Side-chain replacements in a minibinder against prefoldin subunit beta

The binder covers a patch of prefoldin subunit beta from Methanothrix thermoacetophila where a helix lies beside a beta hairpin. The helix displays alanines and leucines among glutamates and lysines, while the hairpin offers a backbone edge, a tyrosine and a methionine.

Target sequence: MSGELPPQVQNQLAQLQQLQQQAQALVAQKSQIELLKKEAEAAIKELDKSPDDVVVYKNVGELMLRSDKATLMTELKERVDLLDLRLKTVAKQEERIQSRFNQLQDQLRQSLGQMPPRGG

Starting binder, 89 residues: SLDELVRKLFRLLRRAGFTFVVLLGPPGSPYWVLVFSRGNPDEVVRIKVPKKLREADDPDEEDVERLARRILRAFRRAVAEAEAEEEAQ

Structure prediction before any mutation:
Amino acid sequence: MSGELPPQVQNQLAQLQQLQQQAQALVAQKSQIELLKKEAEAAIKELDKSPDDVVVYKNVGELMLRSDKATLMTELKERVDLLDLRLKTVAKQEERIQSRFNQLQDQLRQSLGQMPPRGG
Amino acid sequence: SLDELVRKLFRLLRRAGFTFVVLLGPPGSPYWVLVFSRGNPDEVVRIKVPKKLREADDPDEEDVERLARRILRAFRRAVAEAEAEEEAQ
């Protein structure tokens, strides 16, 4: 129990902690999306260097299915576009969390500034 | 068959934890290119596949396992070499 803090300050500190946890989860999500995008781009780069008649297998769940260069290239480019869209969504969420964090920080500073100074 | 070889090989590589594997080989070529979708996105292994395995109707499981181990060893060497170059700079 941090027992000597006013309830308002305790609530504000708890909310800051929740926002920090949300921000950490968002950073992890962003890193995962970026990794998946880089992996797809590496496959696109190797496939682009290959002849048009290259024998290609793609992973679908537990299966490796035979495909062709044109089909797989299209699928990988669509995956990159989807991952880019998800990154834009994450960026908007980052902005919202940062704004809420700053606002709550200001409220906390105001609450702390209204507490009596120690020792006069 | 080629499909059977790839299926058996994929099963073994998936047990090693790979989430995305693309096998690229020109028709008739003994040289295959594998793109691993784990860790660094530039991790590509180029490996020669024995004629015995490429032409078998039902590739022997032990032979496929040896090929899988060679692929994983080549992957680990490529990662180790990349890390050594970063340290030297």

Every structure and outcome here is a computed prediction, and none has been measured. Each step makes replacements in the incumbent, the best binder so far, and is compared with it. Replacements carry forward only when a variant becomes the incumbent.

1. What would you expect from phenylalanine 20 to leucine, serine 37 to proline and proline 41 to tryptophan? The original residues rest on target Ala43, Glu39 and Lys38, respectively. Expect weaker binding, likely. No reliable placement of the binder emerges. Proline may disrupt the strand at position 37, but its effect is not isolated.

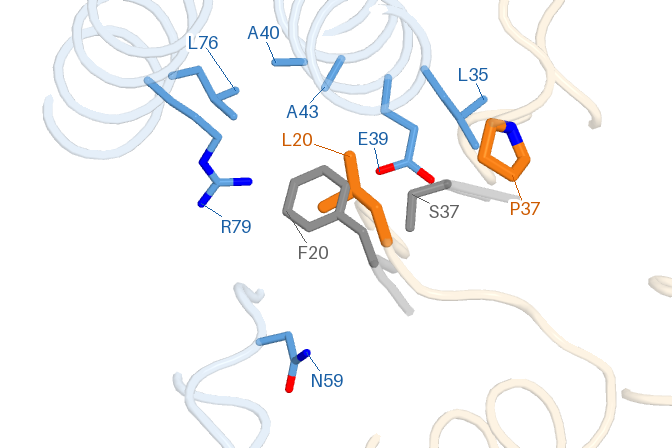
Phenylalanine 20 to leucine and serine 37 to proline near target Glu39 and Ala43, with old side chains gray, new ones orange and target residues blue. The close-ups each come from a single predicted structure, whose polar contacts are dashed; the text counts only contacts that most of the models share.

2. Up, down or flat: predicted binding after valine 35 to isoleucine and arginine 46 to histidine? The valine touches target Ala42, Ala43 and Glu46, and the arginine forms a salt bridge with that glutamate near target Lys49. Flat, by prediction. Isoleucine keeps target Ala43 and Glu46, while histidine only grazes the latter. Relief from the lysine's repulsion may offset the lost bridge.

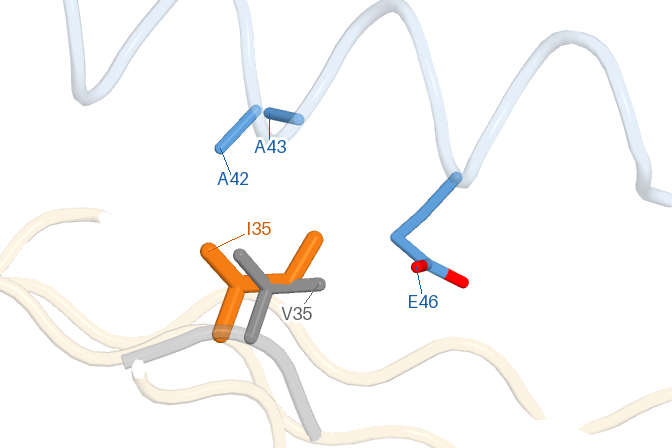
Valine 35 to isoleucine beside target Ala42, Ala43 and Glu46.

3. Which direction does computed binding move with phenylalanine 10 to methionine, valine 22 to isoleucine and glycine 25 to glutamate? The ring lies against target Asn59, Glu62 and Met64, the valine makes only glancing contacts, and the glycine backbone bonds to target Val55. Predicted binding stays about level. The binder shifts, keeping that bond. Isoleucine meets target Leu47 and Val56, perhaps compensating for methionine, which scarcely reaches target Asn59.

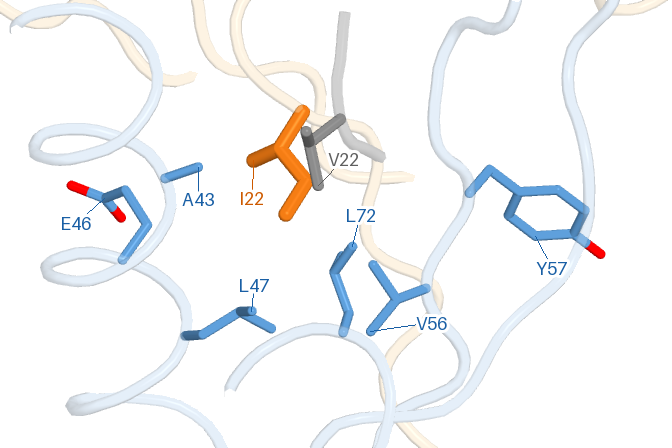
Valine 22 to isoleucine near target Leu47, Val56 and Leu72.

4. Is the binder predicted to bind better or worse after aspartate 3 to leucine and phenylalanine 10 to leucine? The aspartate hydrogen-bonds to target Tyr57 and pairs with target Arg66, while the ring covers target Asn59, Glu62 and Met64. Worse, the prediction suggests. The bound arrangement becomes uncertain. Leucine cannot reproduce the aspartate's polar bonds, though losing the ring may also matter.

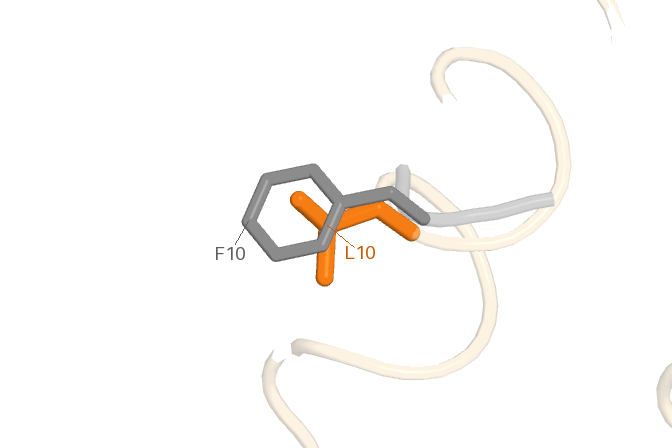
Phenylalanine 10 to leucine, with the old binder laid onto the new pose.

5. What would you expect from glycine 25 to alanine and serine 37 to threonine? The glycine backbone pairs with target Val55, and the serine leans on target Glu39. Expect much stronger binding, probably, making this the incumbent. Alanine keeps the backbone bond, threonine only brushes the glutamate, and binder Leu2 reaches target Val55. These contacts hardly explain so large a gain. Both replacements may steady their strands, since alanine is less flexible than glycine and threonine favors sheets.

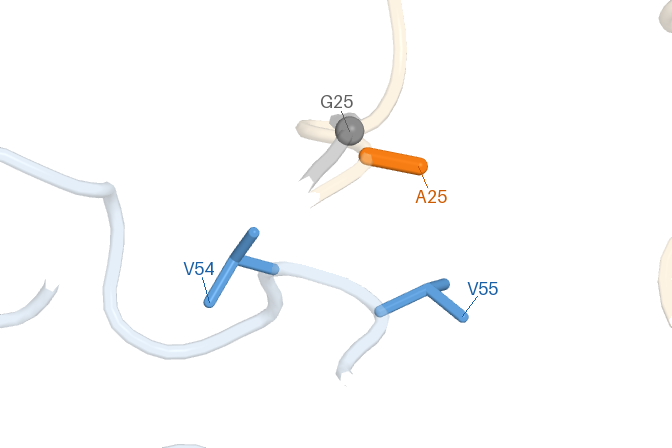
Glycine 25 to alanine beside target Val54 and Val55.

6. Up, down or flat after valine 21 to isoleucine, proline 41 to aspartate and isoleucine 71 to valine? Binder Val21 shares a backbone bond with target Asn59, binder Pro41 skims target Lys38, and position 71 has no lasting contact. Predicted binding goes up, and all three carry forward. Binder Ile21 adds a hydrogen bond to target Asn59 and packs against it and target Met64. It is the likeliest contributor, since the other two new residues make no steady contact.

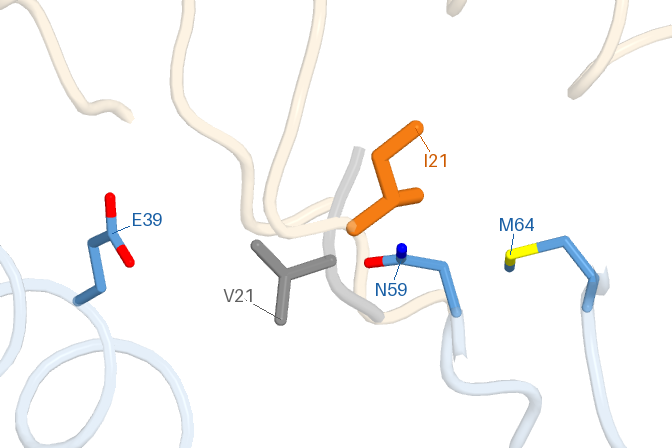
Valine 21 to isoleucine among target Glu39, Asn59 and Met64.

7. Which way does predicted binding move with valine 22 to leucine, leucine 23 to phenylalanine and leucine 24 to valine? On the target, the first touches Leu72, the second pairs with Tyr57, and the third covers Glu46, Leu47 and Val56. Sharply downward, as computed. No dependable complex results. Reshaping three consecutive side chains probably spoils the fit of the strand that joins the target's hairpin.

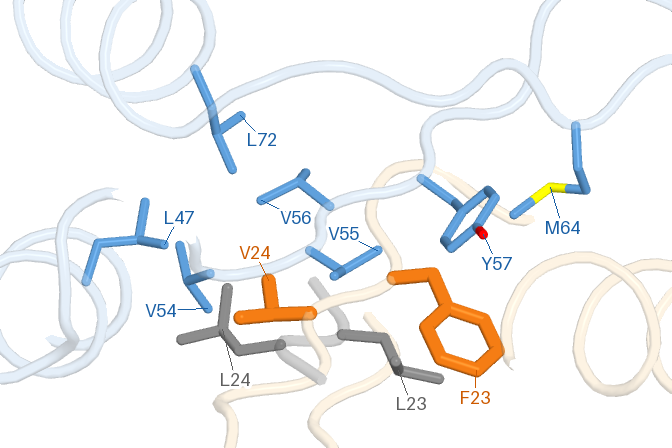
Leucine 23 to phenylalanine and leucine 24 to valine near target Leu47, Val56 and Tyr57.

8. Is predicted binding better or worse after phenylalanine 20 to glycine and asparagine 40 to glycine? The ring sits on target Glu39 and Ala43, and the asparagine grazes target Leu35. Worse, apparently, in the model. The glycines keep only faint contacts, with target Glu39 and Leu35. Loosening two loops at once may be the cost.

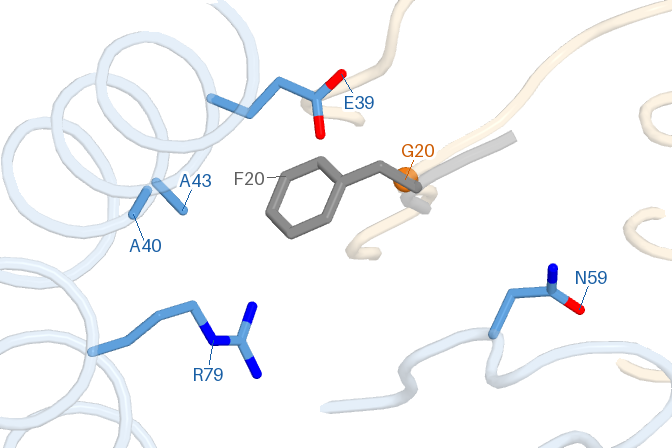
Phenylalanine 20 to glycine beside target Glu39 and Ala43.

9. What would you expect from leucine 2 to valine, phenylalanine 20 to glycine and valine 22 to isoleucine? The leucine touches target Tyr57, the ring target Glu39 and Ala43, and the valine target Leu72. Expect roughly unchanged binding. Positions 2 and 22 keep their partners, while glycine loses contact. The ring at 20 therefore seems dispensable here.

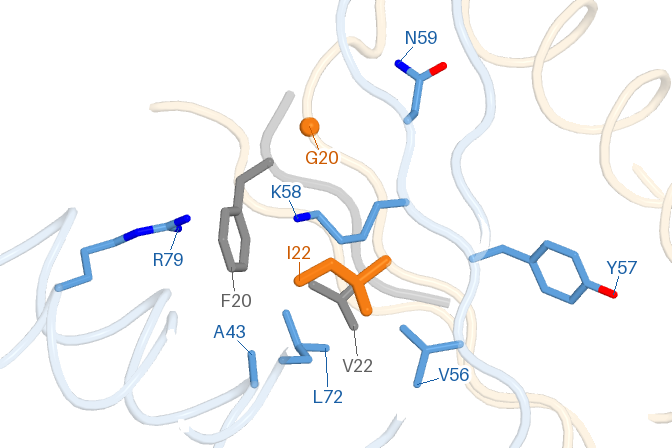
Valine 22 to isoleucine and phenylalanine 20 to glycine near target Ala43, Asn59 and Leu72.

10. Up, down or flat after leucine 2 to phenylalanine and phenylalanine 10 to asparagine? The leucine meets target Tyr57, and the old ring spans target Asn59, Glu62, Leu63 and Met64. Flat, as modelled. Binder Phe2 covers target Val55 and Tyr57, while the asparagine hydrogen-bonds to target Asn59 and still touches target Met64. These gains plausibly balance the lost packing.

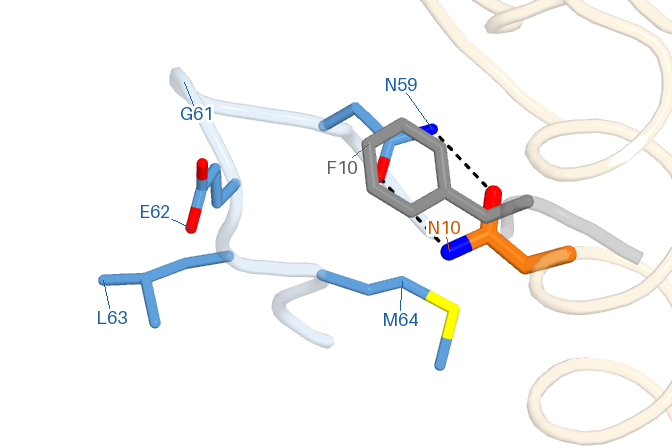
Phenylalanine 10 to asparagine beside target Asn59, Glu62 and Met64.

11. Where does modelled binding go with phenylalanine 20 to glycine, alanine 25 to proline and tryptophan 32 to phenylalanine? Binder Phe20 contacts target Glu39 and Ala43, the alanine backbone bonds to target Val55, and the tryptophan has no consistent target partner. Far downward, by prediction. The binder has no convincing placement. Proline is the main suspect, because it lacks the amide hydrogen used in strand pairing.

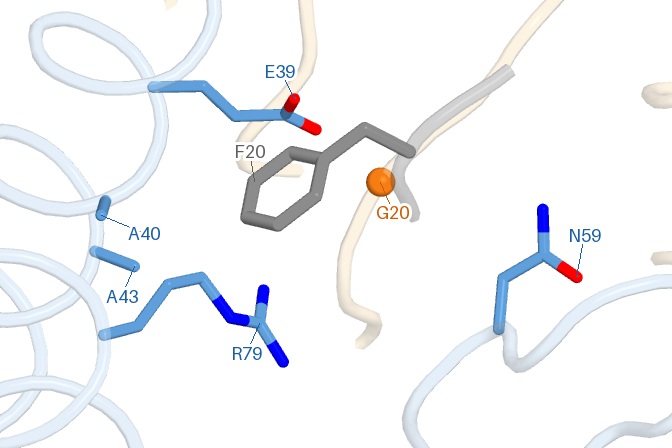
Phenylalanine 20 to glycine near target Glu39, Ala43 and Asn59.

12. Better or worse with just phenylalanine 20 to glycine and alanine 25 to proline? Again the ring starts on target Glu39 and Ala43, and the alanine is paired with target Val55. Predicted binding is much worse, and the placement remains unresolved. The loss thus needs no change at position 32. Since glycine 20 is tolerated in step 9, proline is the probable cause.

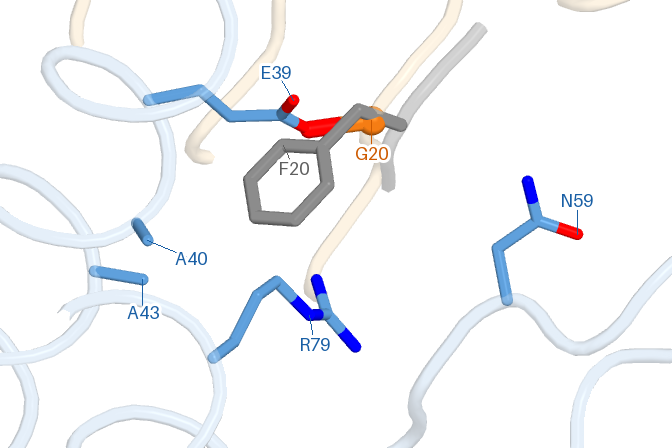
Phenylalanine 20 to glycine with target Glu39, Ala40 and Ala43.

13. What would you expect from arginine 14 to asparagine, leucine 24 to valine and proline 26 to methionine? On the target, the arginine engages Gly61 and Glu62, the leucine Glu46, Leu47 and Val56, and the proline Pro51 and Val54. Expect far weaker binding, likely. Asparagine loses contact, methionine meets target Ser50 and Pro51, and valine touches only target Val54 and Val56. Binder Arg46 also loses its salt bridge. The shorter side chains at 14 and 24 seem unable to reach the target's turn and helix.

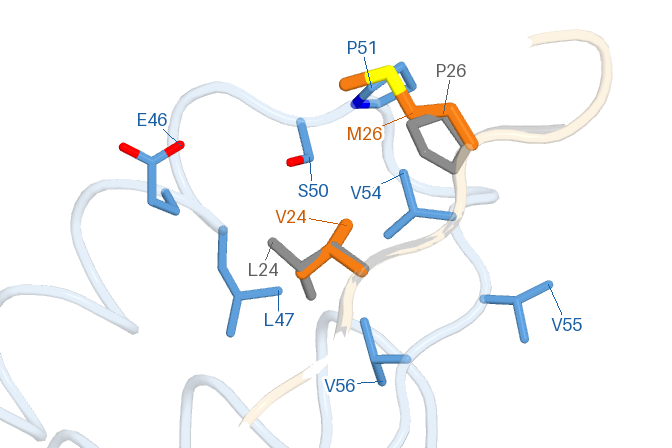
Leucine 24 to valine and proline 26 to methionine near target Leu47, Pro51 and Val56.

14. Up, down or flat after leucine 24 to valine and alanine 25 to proline? The leucine nestles among target Glu46, Leu47 and Val56, and the alanine pairs with target Val55. Steeply down, as computed. The binder shifts: valine takes over the backbone bond and touches target Tyr57, while proline merely skims target Val54. This suggests that the strand slips to accommodate proline.

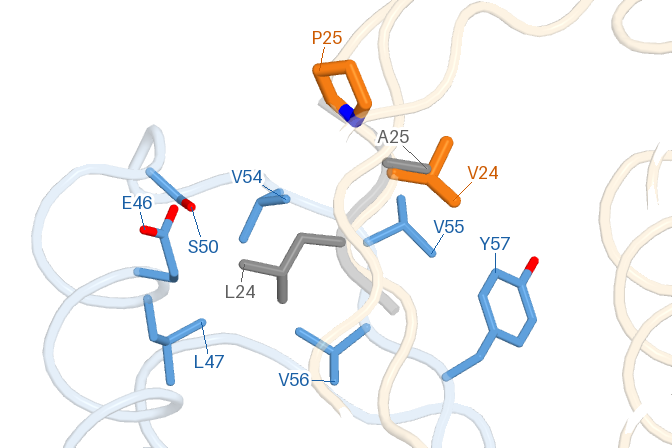
Leucine 24 to valine and alanine 25 to proline along target Val54, Val55 and Tyr57.

15. Which direction does computed binding move with phenylalanine 10 to tyrosine and valine 22 to isoleucine? The ring covers target Asn59 and Glu62 through Met64, and the valine meets target Leu72. Predicted binding stays roughly flat. Tyrosine hydrogen-bonds to target Asn59 and retains target Glu62 and Met64, while isoleucine turns to target Ala43 and Lys58. These conservative changes appear to trade comparable contacts.

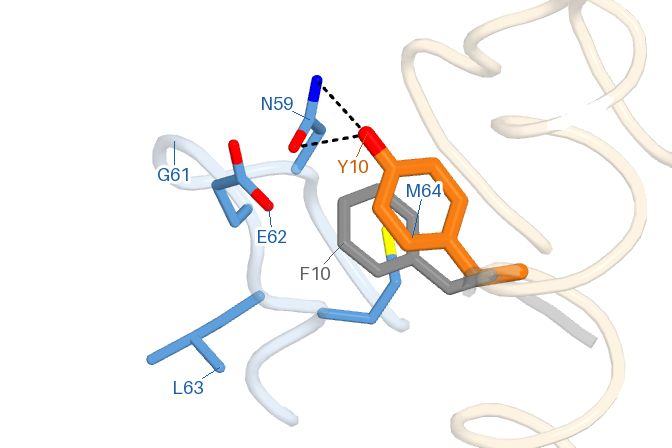
Phenylalanine 10 to tyrosine beside target Asn59, Glu62 and Met64.

16. Would predicted binding be better or worse after phenylalanine 20 to histidine, valine 35 to leucine and valine 44 to histidine? All face the target helix: the first at Glu39 and Ala43, the second at Ala42, Ala43 and Glu46, and the third at Glu46. Worse, the model suggests. Binder His20 only brushes target Asn59, leucine retains just target Ala43, and binder His44 keeps its partner. Poorer coverage of the helix may be responsible.

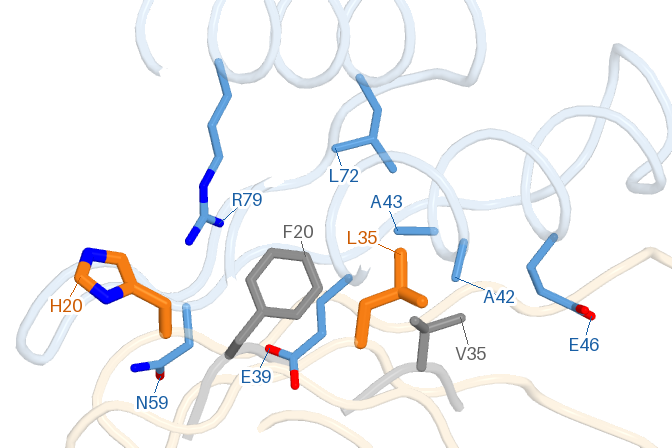
Valine 35 to leucine and phenylalanine 20 to histidine near target Ala42, Ala43 and Asn59.

17. What would you expect from phenylalanine 20 to glycine, valine 33 to threonine and aspartate 42 to valine? The ring touches target Glu39 and Ala43, the valine meets target Glu46, and the aspartate hovers by target Leu35, Lys38 and Glu39. Expect stronger binding, probably, and this becomes the incumbent. Glycine makes little contact and threonine keeps its partner, while binder Val42 settles against all three of the aspartate's neighbors. Swapping a negative charge beside a glutamate for nonpolar packing plausibly helps, although no variant tests it alone.

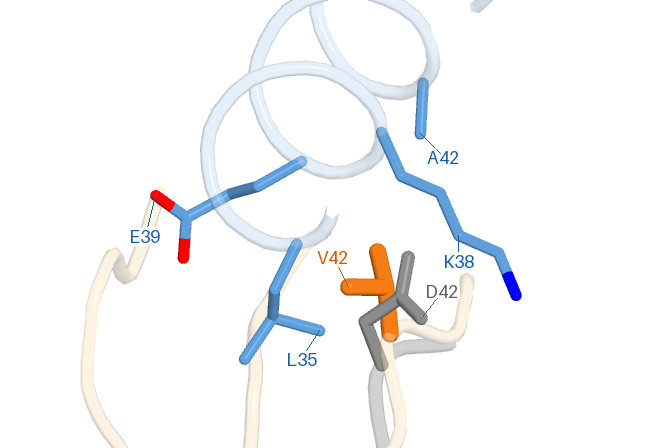
Aspartate 42 to valine beside target Leu35, Lys38 and Glu39.

18. Up, down or flat after isoleucine 21 to valine, leucine 24 to valine and proline 27 to glycine? On the target, the isoleucine bonds to Asn59, the leucine covers Glu46, Leu47 and Val56, and the proline touches Asp53. Down, by prediction. Binder Val21 moves to target Lys58, binder Val24 pairs with target Val55, and position 27 loses contact. The strand appears to slide by one residue, taking position 24 off the target helix.

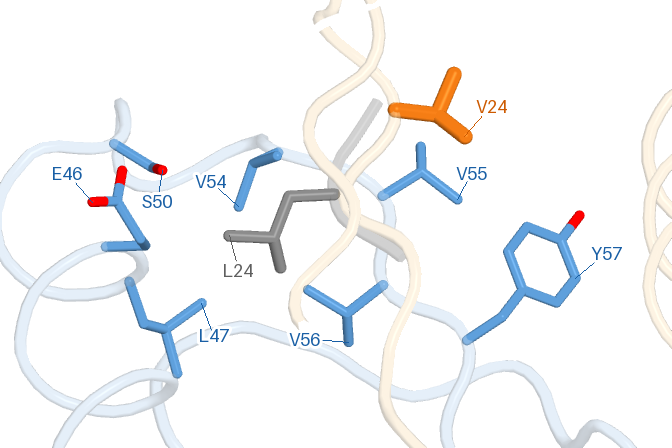
Leucine 24 to valine near target Leu47, Val55 and Tyr57.

19. Which way does predicted binding move with phenylalanine 10 to histidine and alanine 25 to phenylalanine? The old ring lies on target Tyr57, Lys58, Asn59 and Met64, and the alanine pairs with target Val55. Downward, as modelled. Histidine shifts toward target Glu62 and bonds to its backbone, while binder Phe25 keeps the pairing and adds packing against target Val55 and Tyr57. Binder Asp3 loses its salt bridge to target Arg66, perhaps because the added bulk nudges the binder's first helix.

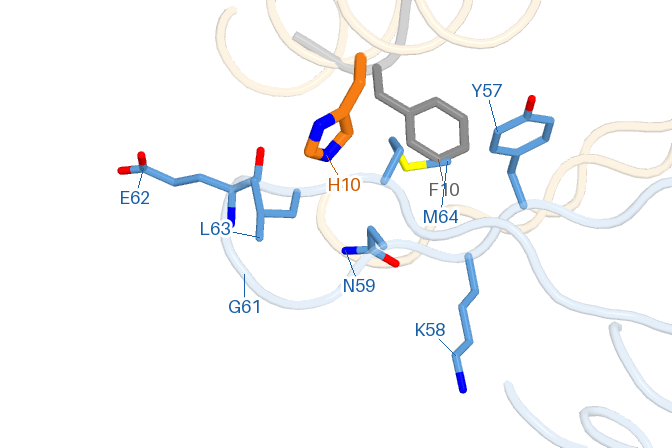
Phenylalanine 10 to histidine among target Tyr57, Asn59, Glu62 and Met64.

The best design overall comes from step 17 and is predicted to bind far better than the start. It carries Gly20, Ile21, Ala25, Thr33, Thr37, Asp41, Val42 and Val71.

Final binder: SLDELVRKLFRLLRRAGFTGIVLLAPPGSPYWTLVFTRGNDVEVVRIKVPKKLREADDPDEEDVERLARRVLRAFRRAVAEAEAEEEAQ

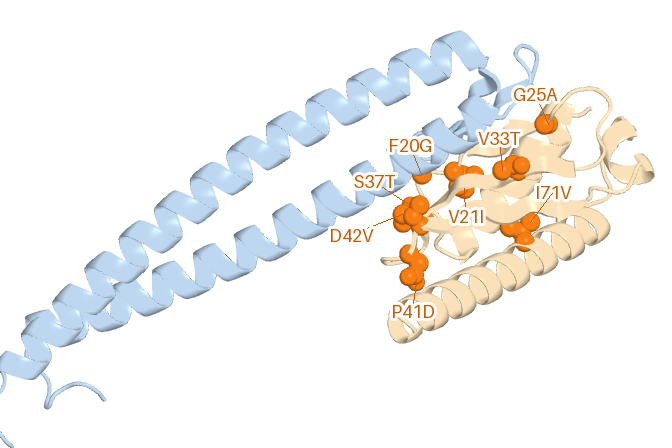
The whole final complex, with the target pale blue, the binder pale orange and side chains that differ from the start as orange spheres.

The predictions favor a binder that extends the target's sheet, with the backbones of binder Ile21, Leu23 and Ala25 bonded to target Asn59, Tyr57 and Val55. They favor a small alanine at 25 and a leucine at 24, long enough to reach target Glu46 and Leu47. Every variant with valine at 24 or proline at 25 fares worse, though each carries other replacements too.

Over the hairpin, the favored design has binder Asp3 bonding to target Tyr57 and Arg66, binder Phe10 covering target Asn59 and Met64, and binder Arg14 reaching the turn. Variants with methionine, asparagine or tyrosine at 10 hold level, while those with leucine or histidine fall. Along the target helix, the predictions favor compact, branched side chains: valine at binder positions 35, 42 and 44, and threonine at 33 and 37. A ring at 20 appears optional. The predictions disfavor proline within the strands, several changes of shape at once in the pairing strand and, more tentatively, a negative charge at binder position 42 beside target Glu39.